Residue replacements in a minibinder against a transcriptional regulator

The target was a transcriptional regulator.

Target sequence: MPFSEGLEVVQFRDPWWITMWWPEGAVSGGPQKIVIEAAPDAPPGDVARGISTTVLRRLDLAEAVKKAQETAPASPPWRAEEGRLVELAALAGRLLGGEGVSERYLSVLCLTYRDLVDKGVQAPVPWLAERLGRKPDSVKDHLKKARREGLLTSRAGRAGGDLGERAREALEGVEGLPEEVTPTEG

Starting binder sequence: SDPDRKTKPLVFKLPDGDEKVFVLDPDRSVSEYEIRDDGLILRVRVKFNEDGNIVSLELVIFDEDDLD

The predicted pose of the binder on its target:
Amino acid sequence: MPFSEGLEVVQFRDPWWITMWWPEGAVSGGPQKIVIEAAPDAPPGDVARGISTTVLRRLDLAEAVKKAQETAPASPPWRAEEGRLVELAALAGRLLGGEGVSERYLSVLCLTYRDLVDKGVQAPVPWLAERLGRKPDSVKDHLKKARREGLLTSRAGRAGGDLGERAREALEGVEGLPEEVTPTEG
Amino acid sequence: SDPDRKTKPLVFKLPDGDEKVFVLDPDRSVSEYEIRDDGLILRVRVKFNEDGNIVSLELVIFDEDDLD
């Protein structure tokens, strides 16, 4: 399956497709995600033999890192949404100042956090802390509270989590939410 | 306790030369394995076929601070 944001390098080790992924601001080491799955046309018998340690040893992670570093963009994808993300953080800050650590604040915080993670921002918690005028540990505590209250899920296989139903409902009552900008495709 | 154990190591060699090892057990219902090492969380999700061979693998590497 496609990775949403970041850099992707593919290697083929018959019959396996190996996809390696980095968030765009973080190509300084190995990939954050590696997926190995059968090529679409792979013979079932070859797939049935499984992914071996030999396949893993033949991964060329050094070459993949080099290619990712050469491909690293001058402008990360989250930059196109930076204005919206800053507006979300500012809204969260106003709610925090006016309501404290309320469900509405936590819901906007979680939305912003999820979008930062999904767009590949390397350090989402420090990013939020700076714009909220708070220490990173304070933002971490708020996110933990949001998870305890079901506003942000911790489902396996997804960094950051998804918004819970209560968060989605709370967001319907928040004025001034900037809309997600969909690029105009012509 | 039985010598017929089917657990097998899954070894990843990172670009910096470190090796990370997961102990997989195809007879277990668990399809996800996690280790914490040196400030990192490494999580592997695997799919086994009926013969106990891995036919799909996803590795995700997190900084511990990003998961809290």

Nothing here was measured; all structures and outcomes are predictions.

Trial 1. The model suggested that changing binder asparagine 49 to isoleucine and glutamate 58 to methionine left affinity far lower than before. The variant could not be placed reliably. Originally, Asn49 hydrogen-bonded to the backbone of target Ala48, and Glu58 formed a salt bridge with target Lys33. Nonpolar side chains can do neither, which may explain the loss. The starting design remained the baseline.

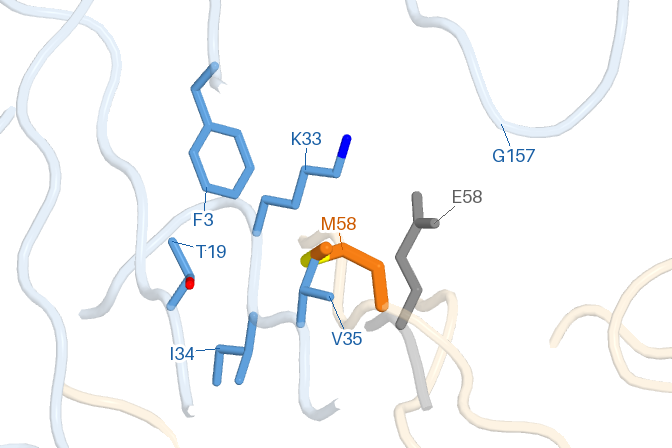
Glutamate 58 to methionine, overlaid on the earlier pose, with the old side chain gray, the new one orange and target residues, including Lys33 and Val35, blue. Each close-up shows one of several predicted models, with close polar atoms joined by dashes; some don't hold up in repeat predictions, and the text doesn't count them.

Trial 2. For the variant with glutamate 32 to arginine and leucine 59 to glutamate, predicted binding strength shrank sharply, and the baseline stood. No dependable complex emerged. Binder Glu32 had made no lasting contact, whereas binder Leu59 had paired backbones with target Ile34 and rested against it. A charge beside that hydrophobic residue was plausibly costly.

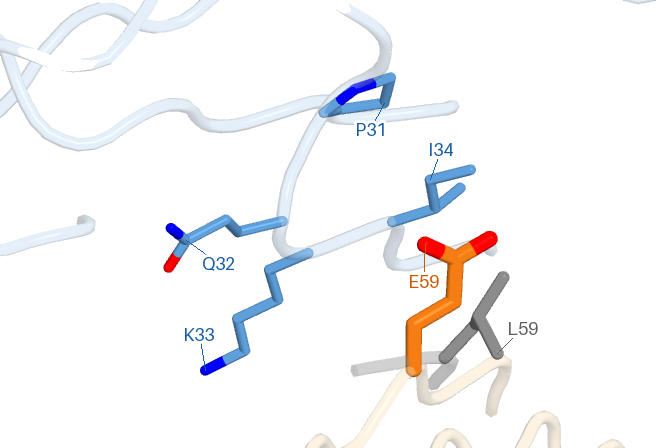
Leucine 59 to glutamate, overlaid on the earlier pose, near target Lys33 and Ile34.

Trial 3. Within the binder, changing proline 15 to isoleucine, arginine 45 to glutamine, serine 56 to lysine and valine 60 to proline greatly decreased predicted affinity. The variant had no reliable placement and was dropped. Pro15 had lain against target Gly30, Leu61 and Val65, while the other three made little or no contact. However, Val60 sat in the fifth strand, which paired with the target, and proline may have distorted it.

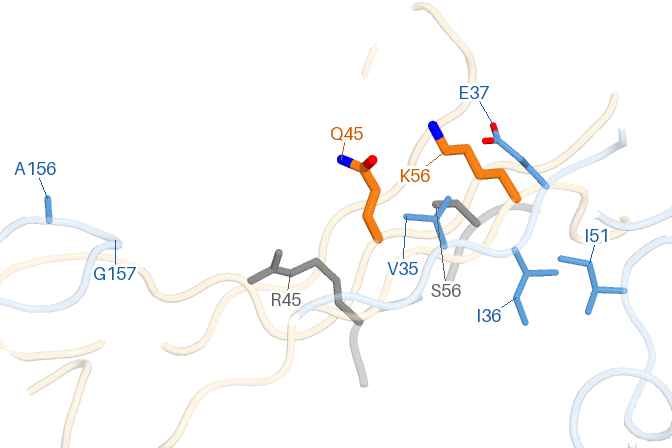
Serine 56 to lysine and arginine 45 to glutamine, with target Ile36, Glu37 and Ile51.

Trial 4. The model suggested that lysine 13 to leucine, proline 15 to phenylalanine, asparagine 53 to alanine and isoleucine 61 to threonine left affinity lower. The binder shifted, position 15 lost its contacts, and Ala53 lacked the asparagine's hydrogen bond to target Ala48; either loss could have mattered. Thr61 kept the backbone bond to target Gln32. The baseline was unchanged.

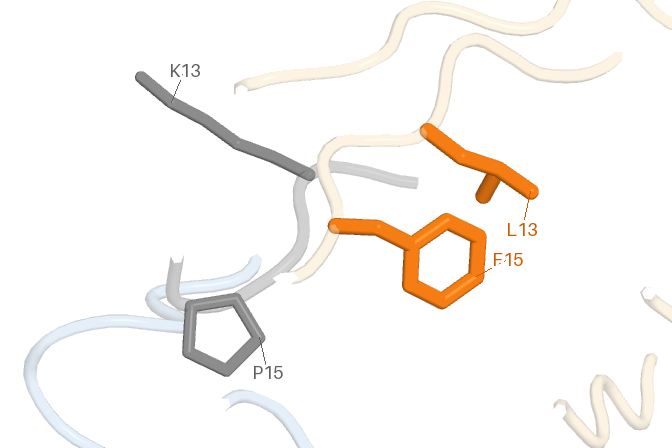
Proline 15 to phenylalanine and lysine 13 to leucine, with the old binder overlaid on the new pose and no target residue close enough to draw.

Trial 5. With leucine 10 to isoleucine and lysine 13 to methionine, computed binding strength grew, making this variant the baseline. In a shifted pose, Ile10 met target Leu59 instead of Leu56. Lys13 had only grazed target Leu61, but Met13 settled against target Gly30 and Val65, suggesting that a flexible, nonpolar chain suited this patch. Binder Lys8, Phe12 and Ile61 gained packing contacts, while binder Pro15 and Leu59 lost some.

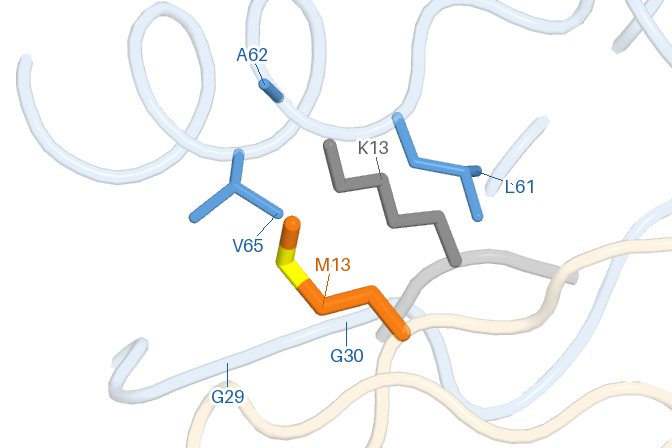
Lysine 13 to methionine near target Gly30, Leu61 and Val65, with the old binder overlaid on the new pose.

Trial 6. Changing binder lysine 8 to leucine and proline 15 to alanine increased modelled affinity, and both replacements were carried forward. In the first strand, Lys8 had leaned on target Leu56; Leu8 also reached target Ser52 and Thr53, and probably suited the nonpolar Leu56 better. Loop position 15 exchanged a backbone hydrogen bond to target Ser28 for contact with target Ala159.

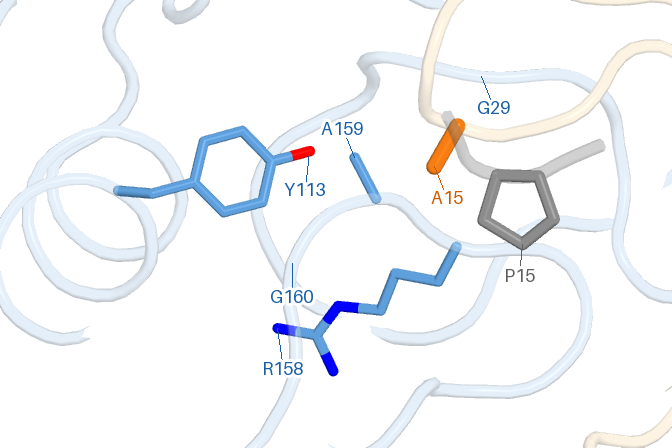
Proline 15 to alanine near target Gly29 and Ala159, with the old binder overlaid on the new pose.

Trial 7. The model indicated that methionine 13 to valine, asparagine 53 to aspartate, leucine 57 to glycine and phenylalanine 62 to leucine left affinity much lower. The variant's position was uncertain, and it was discarded. Met13 had covered target Leu61 and Val65, Leu57 target Ile36 and Ile51, and Phe62 target Ala156. Smaller side chains may have left these surfaces exposed, and glycine also tends to destabilize strands.

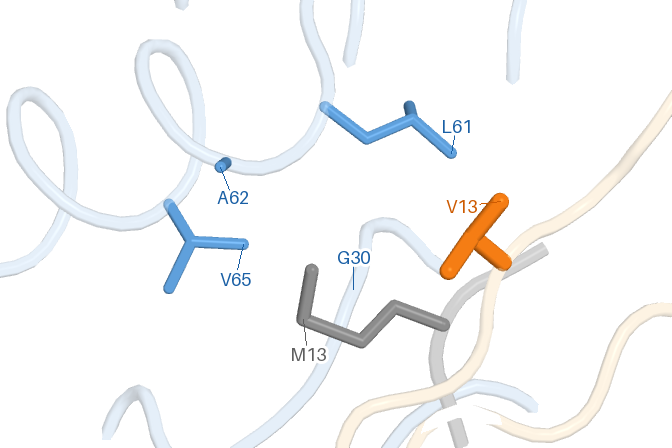
Methionine 13 to valine, overlaid on the earlier pose, near target Leu61 and Val65.

Trial 8. For the variant with valine 60 to aspartate and isoleucine 61 to tyrosine, predicted binding strength shrank, and the baseline held. Both positions kept their contacts, with target Lys33 and Gln32 respectively, and binder Glu58 gained a salt bridge to that lysine. The contacts did not explain the decline.

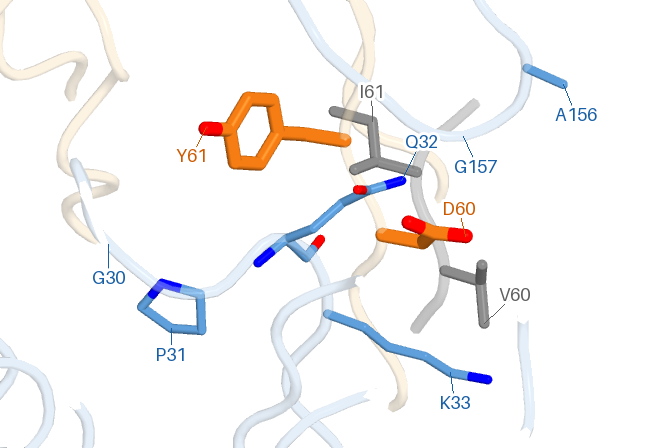
Isoleucine 61 to tyrosine and valine 60 to aspartate, with target Gln32 and Lys33.

Trial 9. Within the binder, changing proline 9 to glutamate, valine 11 to proline, leucine 14 to aspartate and isoleucine 61 to phenylalanine increased predicted affinity, giving a new baseline. Where Pro9 had only skimmed the surface, Glu9 formed a backbone hydrogen bond to target Thr53 and a salt bridge with target Arg57. Pro11 contacted target Leu56 and Leu59 as well as Leu61, the valine's partner. Phe61 kept its hold on target Gln32 and added Ile34, while position 14 stayed peripheral. Charge pairing and broader hydrophobic contact may both have helped, though no replacement was tested alone.

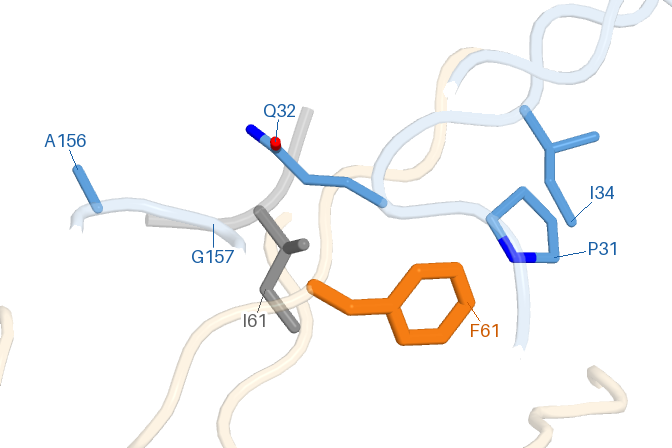
Isoleucine 61 to phenylalanine, with target Gln32 and Ile34.

Trial 10. The model suggested that leucine 8 to arginine, methionine 13 to phenylalanine, aspartate 16 to serine and phenylalanine 61 to tryptophan left affinity far lower. None was kept. The binder moved, Arg8 lost the leucine's contacts, and Ser16 gave up a salt bridge to target Lys140. Despite their size, Phe13 retained only target Leu61 and Trp61 lost target Ile34, suggesting a poorer fit.

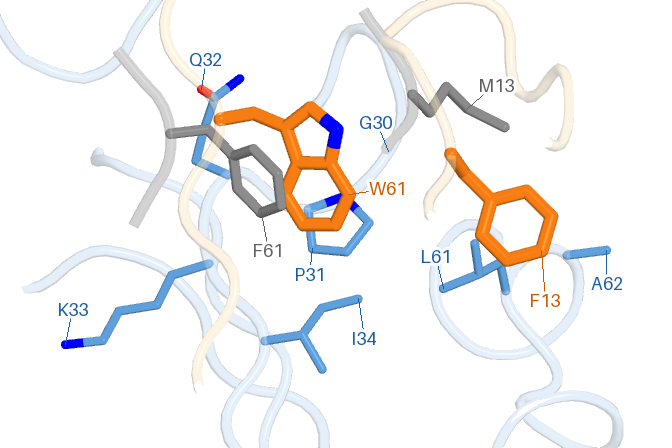
Methionine 13 to phenylalanine and phenylalanine 61 to tryptophan, with target Gly30, Gln32, Ile34 and Leu61.

Trial 11. With leucine 8 to arginine and phenylalanine 12 to arginine, computed binding strength fell steeply, so the baseline stayed. Leu8 had rested on target Ser52 and Leu56, and Phe12 had brushed target Leu61; neither arginine made steady contact. The pose shifted, and binder Thr7 and Glu9 lost their backbone bonds to target Thr53. The added charges may have dislodged the first strand.

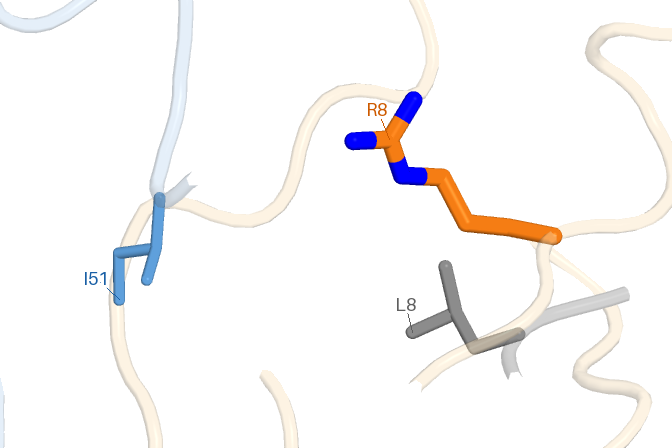
Leucine 8 to arginine near target Ile51, with the old binder overlaid on the new pose.

Trial 12. Changing binder methionine 13 to lysine, alanine 15 to aspartate, asparagine 53 to valine and valine 60 to glutamate decreased expected affinity, and the variant was set aside. Lys13 lost the methionine's contacts with target Leu61, Ala62 and Val65. Binder positions 49 and 53 no longer hydrogen-bonded to target Ala48, and Glu60 scarcely reached target Lys33 despite their opposite charges. The cost may have been spread across these sites.

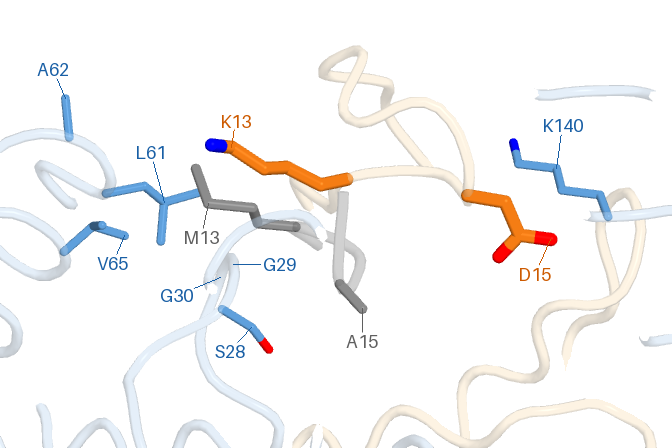
Methionine 13 to lysine and alanine 15 to aspartate, with target Gly30, Leu61 and Val65.

Trial 13. The model indicated that glutamate 9 to valine, isoleucine 10 to leucine, methionine 13 to lysine and alanine 15 to proline left affinity far below that of the baseline, which was retained. Val9 and Lys13 kept their backbone bonds, but lost the salt bridge to target Arg57 and the packing around target Val65, respectively. Leu10 gained contact with target Leu56, while Pro11 lost target Leu59 and Leu61. Backbone bonds apparently could not compensate for missing side-chain contacts.

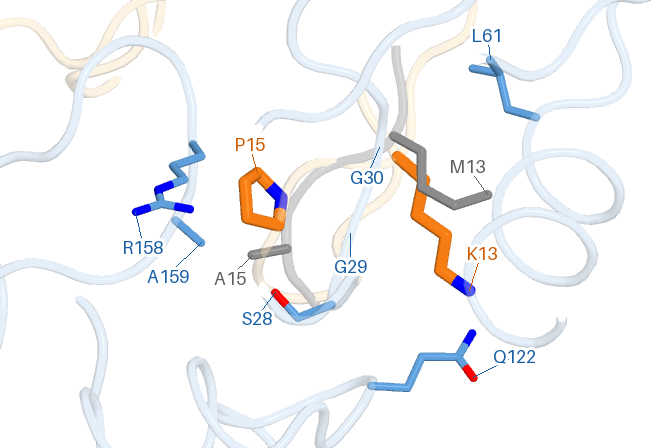
Methionine 13 to lysine and alanine 15 to proline, with target Ser28, Gly30 and Leu61.

Trial 14. For the variant with aspartate 14 to threonine, aspartate 18 to glutamate, glutamate 19 to asparagine and valine 55 to asparagine, predicted binding strength persisted at about the same level. The baseline was kept. Positions 14 and 19 had been marginal. Glu18 lost a salt bridge to target Lys140, and Asn55 lost contact with target Val47, suggesting that these interactions were dispensable or their loss was offset.

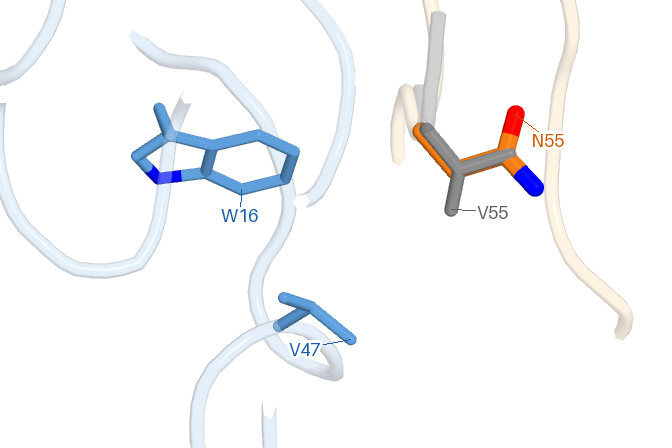
Valine 55 to asparagine, with target Trp16 and Val47.

Trial 15. Within the binder, changing isoleucine 10 to leucine, proline 11 to valine, asparagine 53 to valine and valine 60 to glutamate greatly decreased modelled affinity. No trustworthy arrangement emerged, and the variant was dropped. It removed Pro11, which had spanned target Leu56, Leu59 and Leu61, and the Asn53 side chain that bonded to target Ala48. Both losses may have contributed.

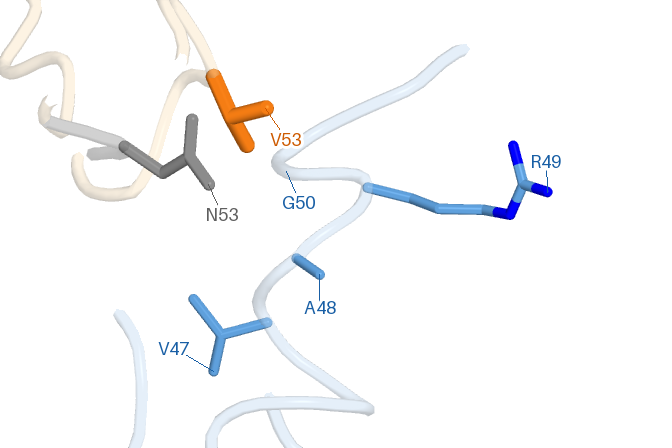
Asparagine 53 to valine, with target Ala48 and Arg49.

The best design came from trial 9, incorporated the replacements from trials 5 and 6, and was predicted to bind far better than the start.

Final binder sequence: SDPDRKTLEIPFMDADGDEKVFVLDPDRSVSEYEIRDDGLILRVRVKFNEDGNIVSLELVFFDEDDLD

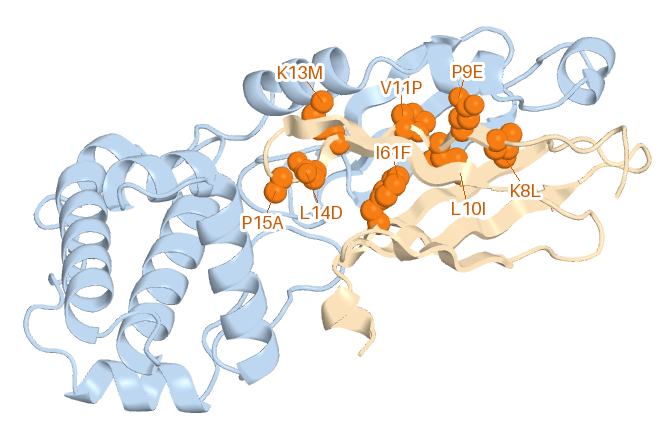
The final complex, with the target pale blue, the binder pale orange and side chains that differ from the start as orange spheres.

The predictions favored a binder whose fifth strand paired backbones with target Ile36, Ile34 and Gln32 through hydrophobic Leu57, Leu59 and Phe61, with binder Glu58 and Val60 against target Lys33. In the binder's first strand, they favored nonpolar Leu8, Pro11 and Met13 over the target surface from Leu56 to Val65, and an acidic residue at position 9 facing target Arg57. Binder Asn49 and Asn53 supplied hydrogen bonds to the backbone of target Ala48.

The predictions disfavored variants with positive charge at binder positions 8, 12 or 13, negative charge at 59 or 60, glycine or proline in the fifth strand, threonine, tyrosine or tryptophan at 61, or loss of Asn53. Because replacements always came in groups, each single-position preference remains an inference.